Fitting a Nanobody to a Treponema UPF0033 Domain

A binder for this site on the UPF0033 domain-containing protein of Treponema must cover nonpolar side chains while accommodating the charges among them. The largely helical surface mixes valine, phenylalanine and methionine with lysine, arginine and aspartate, whose charged groups are costly to bury without a partner.

Target sequence: MEDYTVDARGLSCPEPVVRTKKAFDAHQNFTVLVDNETSKENVIRFCDKMKAKTAVSADGSDWKISVSK

Starting nanobody: EVQLVESGGGVVQPGGSLRLSCAASGFTFTPELMYWYRQAAGIERELIASILSDGYTSYVDSVKGRFTISRDNSENTMYLQMNSLRAEDTGLYYCAAFAFASPYSPVLYMYWGQGTLVTVSS

In silico complex, binder last:
Amino acid sequence: MEDYTVDARGLSCPEPVVRTKKAFDAHQNFTVLVDNETSKENVIRFCDKMKAKTAVSADGSDWKISVSK
Amino acid sequence: EVQLVESGGGVVQPGGSLRLSCAASGFTFTPELMYWYRQAAGIERELIASILSDGYTSYVDSVKGRFTISRDNSENTMYLQMNSLRAEDTGLYYCAAFAFASPYSPVLYMYWGQGTLVTVSS
């Protein structure tokens, strides 16, 4: 794992996906933090379209999305 | 309804140039993430270039230095300038966008155009 984390909590759509795209271009593995279900779903949907794998875990009311290419 | 329409494909000799256009219409908001994909015969569609509304661009290695993606947000149009074309660049080129379907939902979906054919042959 490359230790890269994208903190997208507090951001409104589409900014979490924008930040995820930039991380996707620079890293083989990274984590995205989001604080709402819509951001979680959009980030996952983006990753699926980019043929990346995701693993989602809840962290209280937040979500942690592990992405691997 | 939302549409992406590609144009500018054609037949060109190796070393030549083409400029593809993608007109986006029907979107309530300008798509934040737009892409060019290509598909050669017998191969899965591959992403080759990306552009975000803030001007961020990225390319796969096989096209870096030869292809330039750009967009004109005021006209909702994306472009792909293709220089130094090679036989392996032959394929169907698709415009794609990851964008809102509705002003009332913040859900992003992938939209595709119909493709424009590029043939590089002598």

All structures and changes in binding described here come from computation, and none has been checked by experiment. Numbering is sequential along each chain, with no antibody scheme.

In the starting model, the binder's L33, F98 and L108 gather around target V17, while its CDR2 loop meets target K21, K22 and D25. Each design is made from, and compared with, the best so far, called the incumbent.

If F100→P and M110→D are made in CDR3, the binder is predicted to bind about equally well. Proline gives up the phenylalanine's packing against target C13 and P14. Aspartate keeps contact with target K49 and adds a salt bridge, and binder Y37 gains a hydrogen bond to that lysine. Loss and gain may cancel, and neither mutation is kept.

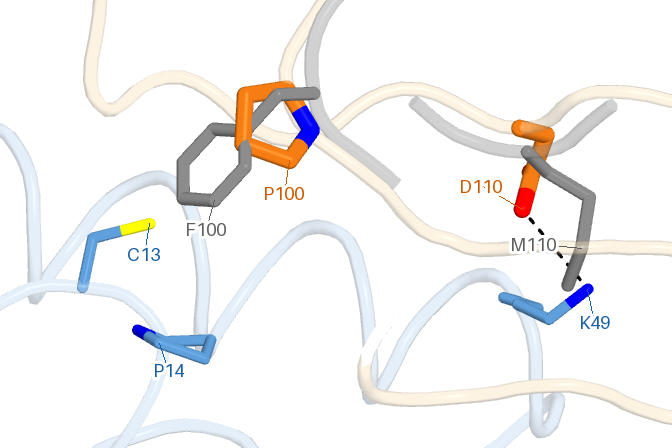
F100→P and M110→D near target C13, P14 and K49, with old side chains gray, new ones orange and target residues blue. Each close-up shows one of several predicted models, with close polar atoms joined by dashes; the text follows the consensus of the predictions, so the two can differ.

The binder bearing D54→Q in CDR2 is predicted to stick far less well than the incumbent. The aspartate forms a salt bridge with target K22, which neutral glutamine cannot do. The variant has no reliable bound structure, so the importance of that charge is an inference.

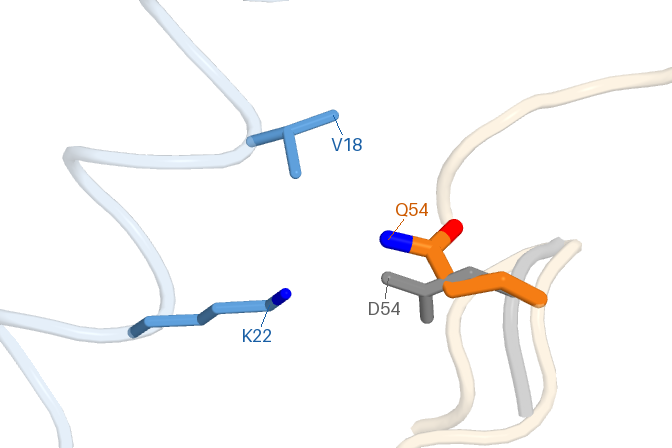
D54→Q, laid onto the incumbent's pose, near target V18 and K22.

Given L33→N in CDR1 and F98→Y in CDR3, the variant is expected to fall far short of the incumbent. Binder L33 ordinarily rests on target V17 and K21, and F98 on target V17, R45 and F46. Both replacements add polarity to a largely nonpolar patch, a plausible cost, but the new contacts are uncertain and neither mutation can be blamed alone.

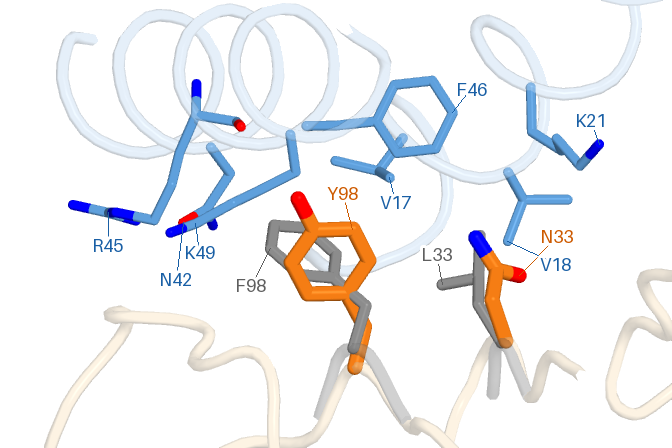
L33→N and F98→Y, laid onto the incumbent's pose, near target V17, K21, R45 and F46.

Pairing F98→W with M110→D seems to hurt predicted binding. The model cannot place this variant with confidence. Tryptophan may crowd the space between target V17, R45 and F46, though replacing the methionine beside target K49 could also contribute.

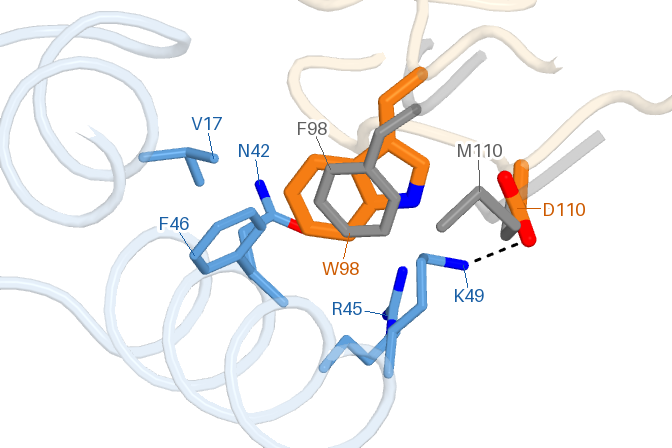
F98→W and M110→D near target V17, R45, F46 and K49.

The variant with E32→F and L52→W, modelled with the target, is seemingly a much weaker binder. In the incumbent, E32 of CDR1 touches target P14, and L52 of CDR2 lies along target K21 and K22. Either aromatic replacement might be too bulky, but no dependable structure shows which.

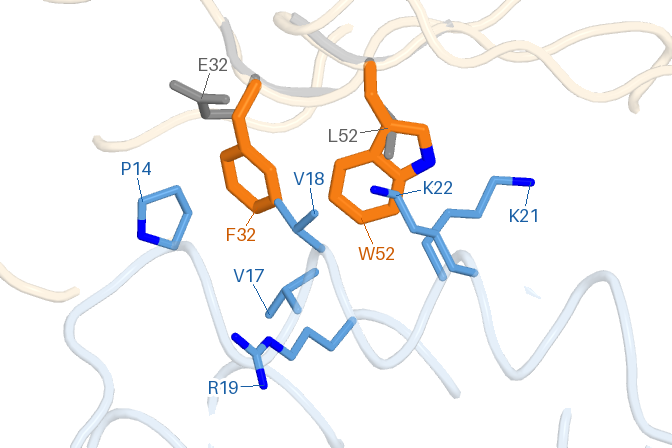
E32→F and L52→W, laid onto the incumbent's pose, near target P14, K21 and K22.

If L108→F is made in CDR3, predicted binding stays about the same. Phenylalanine preserves the packing against target C13, V17 and N42 and the backbone hydrogen bonds to target N42 and R45, and also reaches target P14. Binder L33 and V107 gain contacts, but F100 loses target P14 and P106 loses target T38. The exchange appears even, and leucine stays.

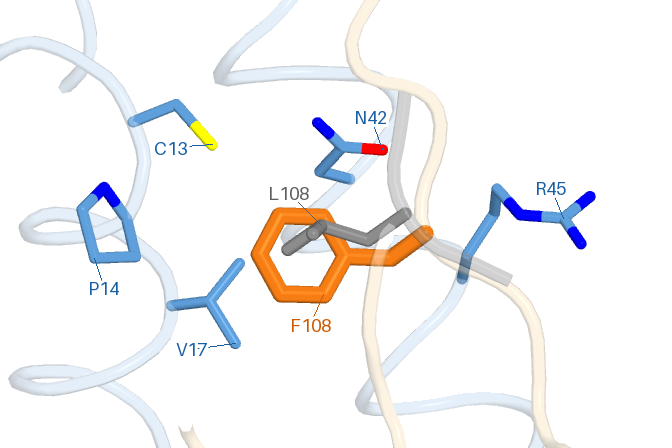
L108→F among target C13, P14, V17, N42 and R45.

The binder bearing L108→T is predicted to hold the target far more weakly than the incumbent. Threonine is shorter and more polar than leucine and branches nearer the backbone, so it may fail to fill the space beside target C13 and V17. Its placement is unresolved.

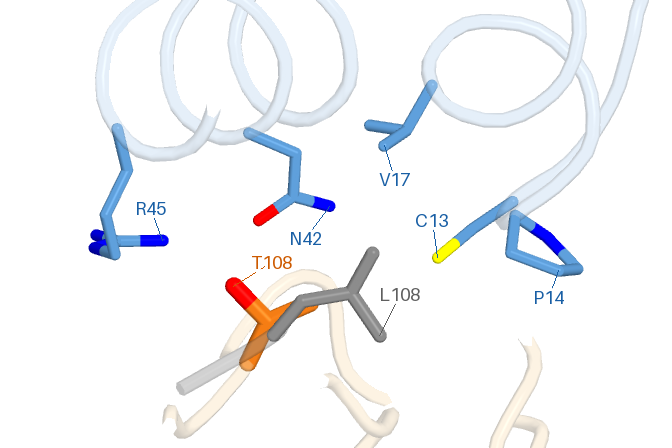
L108→T, laid onto the incumbent's pose, near target C13, V17, N42 and R45.

Given M110→W, the variant is expected to surpass the incumbent. Methionine touches only target K49, whereas tryptophan spans target F46, K49 and M50, and binder W112 now meets that lysine too. The broad indole ring probably covers more nonpolar surface, including the lysine's hydrocarbon stem. This design becomes the incumbent.

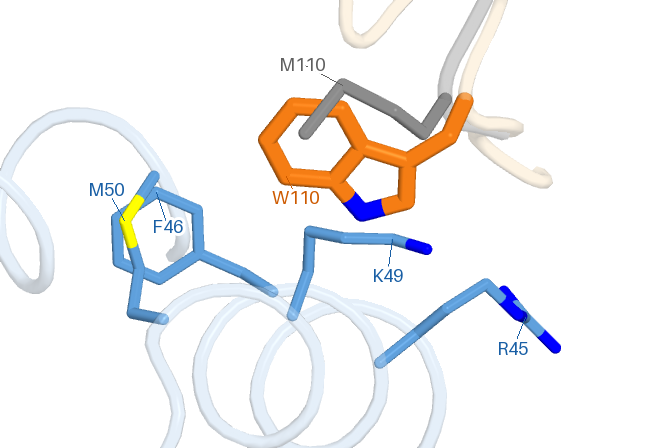
M110→W near target R45, F46, K49 and M50.

Combining Y35→K in CDR1 with F98→W seems to hurt predicted binding severely. The incumbent's Y35 leans on target M50, and its F98 on target V17, R45 and F46. A charge beside methionine, an oversized ring, or both could be responsible, since no trustworthy complex emerges to separate them.

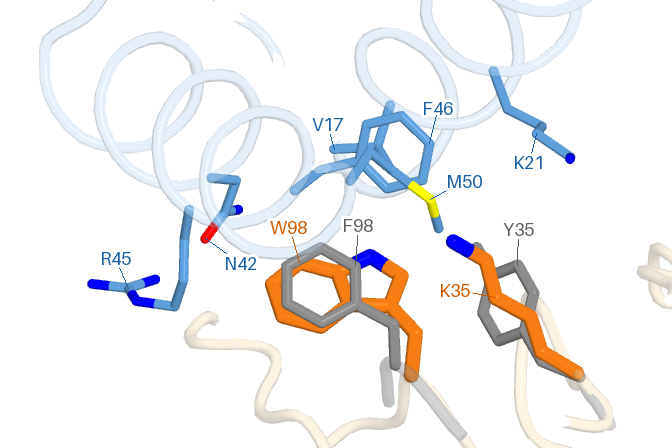
Y35→K and F98→W, laid onto the incumbent's pose, near target V17, F46 and M50.

Modelled in complex, the L108→V variant is seemingly a far weaker binder. Leucine here contacts target C13, P14, V17 and N42, while valine's position is uncertain. Because valine is nonpolar yet shaped like threonine, their shared failure suggests a problem of reach or branching more than polarity.

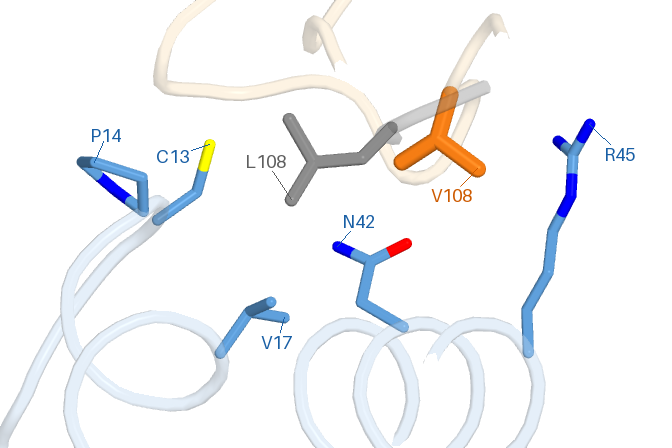
L108→V near target C13, P14, V17 and N42.

If S58→T is made in CDR2, the binder is predicted to bind better. Serine's hydrogen bonds to target K21 and D25 give way to packing against D25. Binder L33 gains target F46 and binder Y56 gains target K21, while framework L47 leaves target M50. The added methyl group may help the interface settle more snugly. The mutation joins W110 in the incumbent.

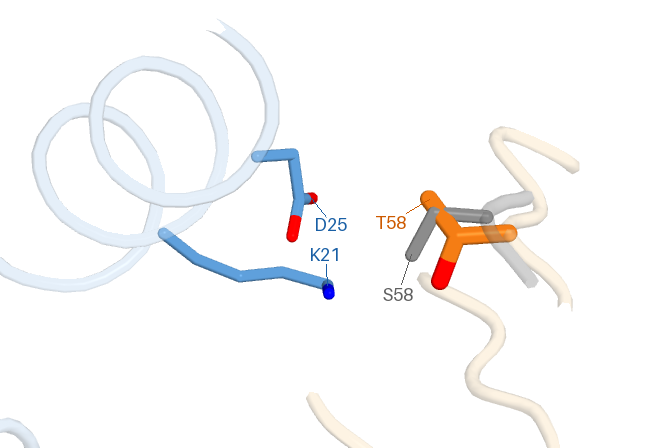
S58→T beside target K21 and D25.

The binder bearing L52→D and the CDR3 mutation P106→L is predicted to stick far less well. Despite its complementary charge, aspartate loses the packing on target K21 and only grazes target K22. Binder Y56 loses its contact with target K21 and its hydrogen bond to target D25, and binder L33 leaves target V17. The new L106 retains target C13 and the backbone hydrogen bond to target N42, but loses target T38. The damage appears centred on CDR2, although neither mutation is isolated.

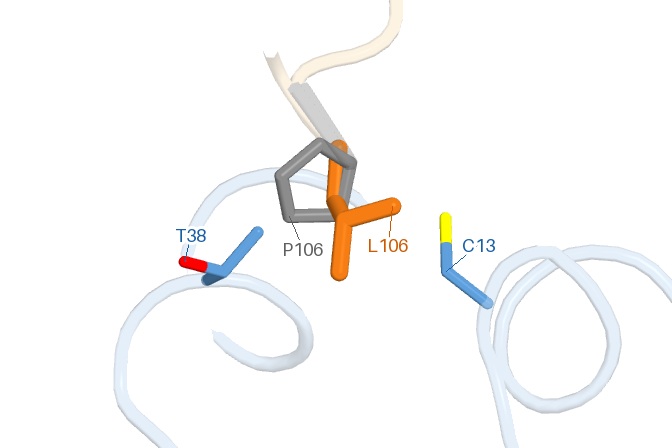
P106→L near target C13 and T38.

Given S50→Q in CDR2 and V107→T in CDR3, the variant is expected to fall well short of the incumbent. Glutamine keeps serine's hydrogen bond to target K21 and adds packing there, while binder residue 107 hardly meets the target in either form. However, binder L33, Y35 and L52 lose target F46, M50 and K21, respectively. The longer glutamine may displace its neighbours, though threonine's share is unknown.

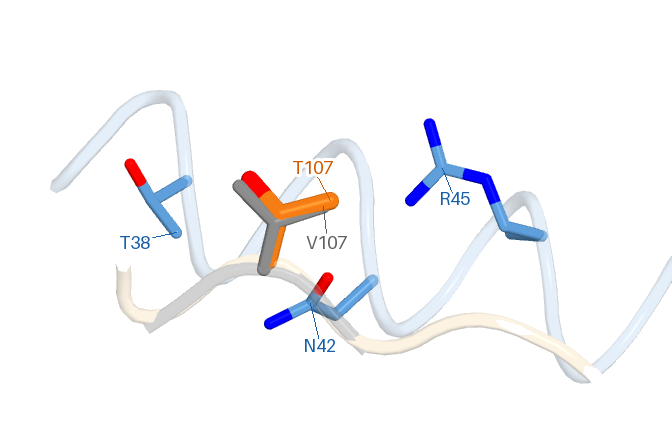
V107→T near target T38, N42 and R45.

Making L108→F in the present incumbent seems to hurt predicted binding greatly. Leucine still sits against target C13, V17 and N42, but the phenylalanine variant now finds no convincing placement. With W110 and T58 in the binder, there may be less freedom to accommodate the ring, although the contacts do not explain the difference.

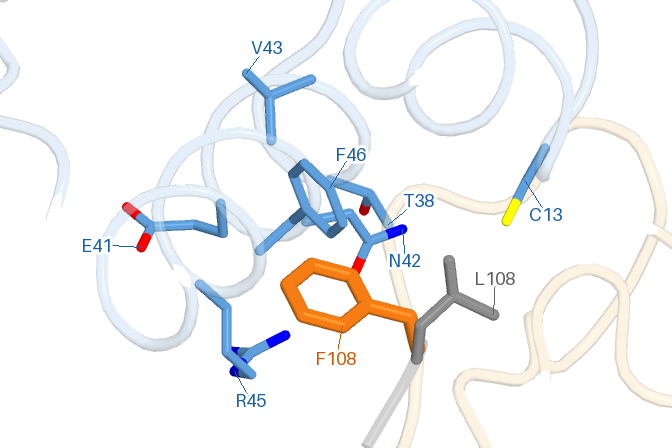
L108→F, laid onto the incumbent's pose, near target C13, N42, R45 and F46.

The Y56→H variant in CDR2, modelled with the target, is seemingly a weaker binder. Histidine keeps the contact with target K22 and the hydrogen bond to target D25, but loses tyrosine's packing on target K21 and D25. Although binder Y35 picks up that lysine, the larger ring appears to matter.

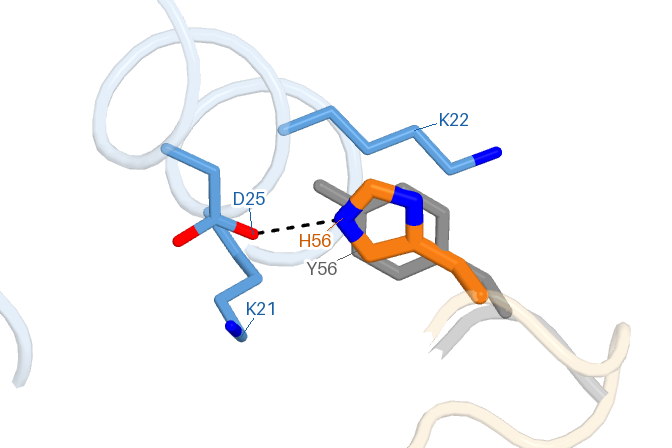
Y56→H beside target K21, K22 and D25.

If F100→R and P106→L are made together, the binder is predicted to bind better. Both new residues touch target C13, and the backbone hydrogen bond to target N42 survives, while their contacts with target P14 and T38 disappear. Binder Y109 gains packing against target R45, perhaps through an adjustment of CDR3. Neither mutation can take sole credit, and both are carried forward.

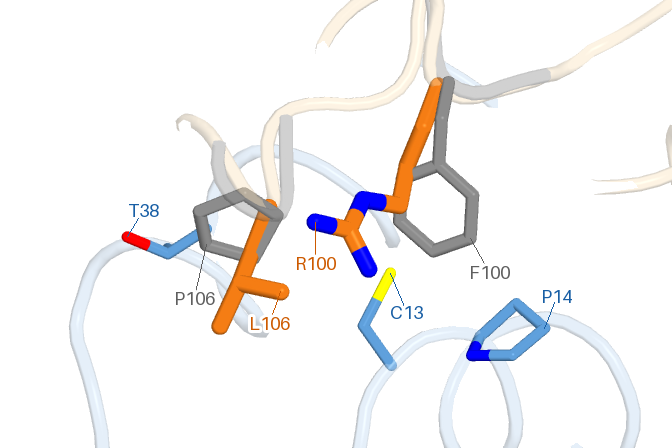
F100→R and P106→L near target C13, P14 and T38.

The binder bearing T58→W is predicted to stick less well than the incumbent. Tryptophan still touches target D25, but binder L33, Y56 and Y109 lose target F46, K21 and R45, respectively. Its bulk probably disturbs the fit elsewhere, and threonine stays.

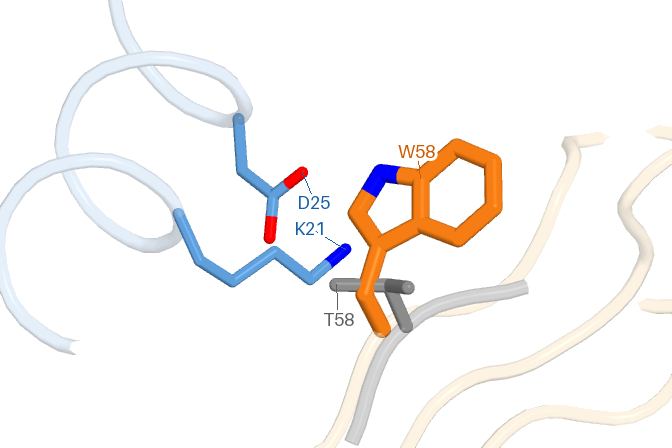
T58→W beside target K21 and D25.

The best design overall carries S58→T, F100→R, P106→L and M110→W. Its interface is modelled with confidence, and it is predicted to bind far better than the starting nanobody.

Final sequence: EVQLVESGGGVVQPGGSLRLSCAASGFTFTPELMYWYRQAAGIERELIASILSDGYTTYVDSVKGRFTISRDNSENTMYLQMNSLRAEDTGLYYCAAFARASPYSLVLYWYWGQGTLVTVSS

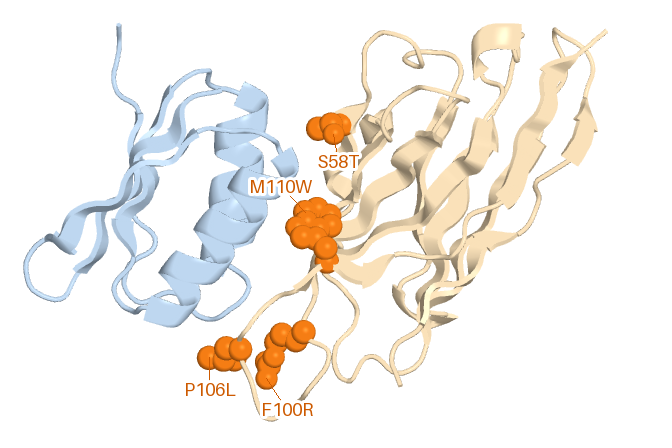
The final complex, with the target pale blue, the binder pale orange and the mutated side chains as orange spheres.

For this target, the predictions favor a nonpolar centre of binder L33, F98 and L108 around target V17, extended by a broad aromatic residue at 110 over target F46, K49 and M50. Facing target K21, K22 and D25, they favor a CDR2 with serine at 50, leucine at 52, a negative charge at 54, tyrosine at 56 and compact threonine at 58. In CDR3, they favor R100 and L106 as a pair, with backbone hydrogen bonds to target N42 and R45 preserved.

They argue against neutralizing binder position 54, shrinking the ring at 56, placing a bulky ring at 58, or shortening or enlarging L108. Added bulk or polarity at binder positions 52 and 98 also looks unfavorable, although that evidence comes only from paired mutations.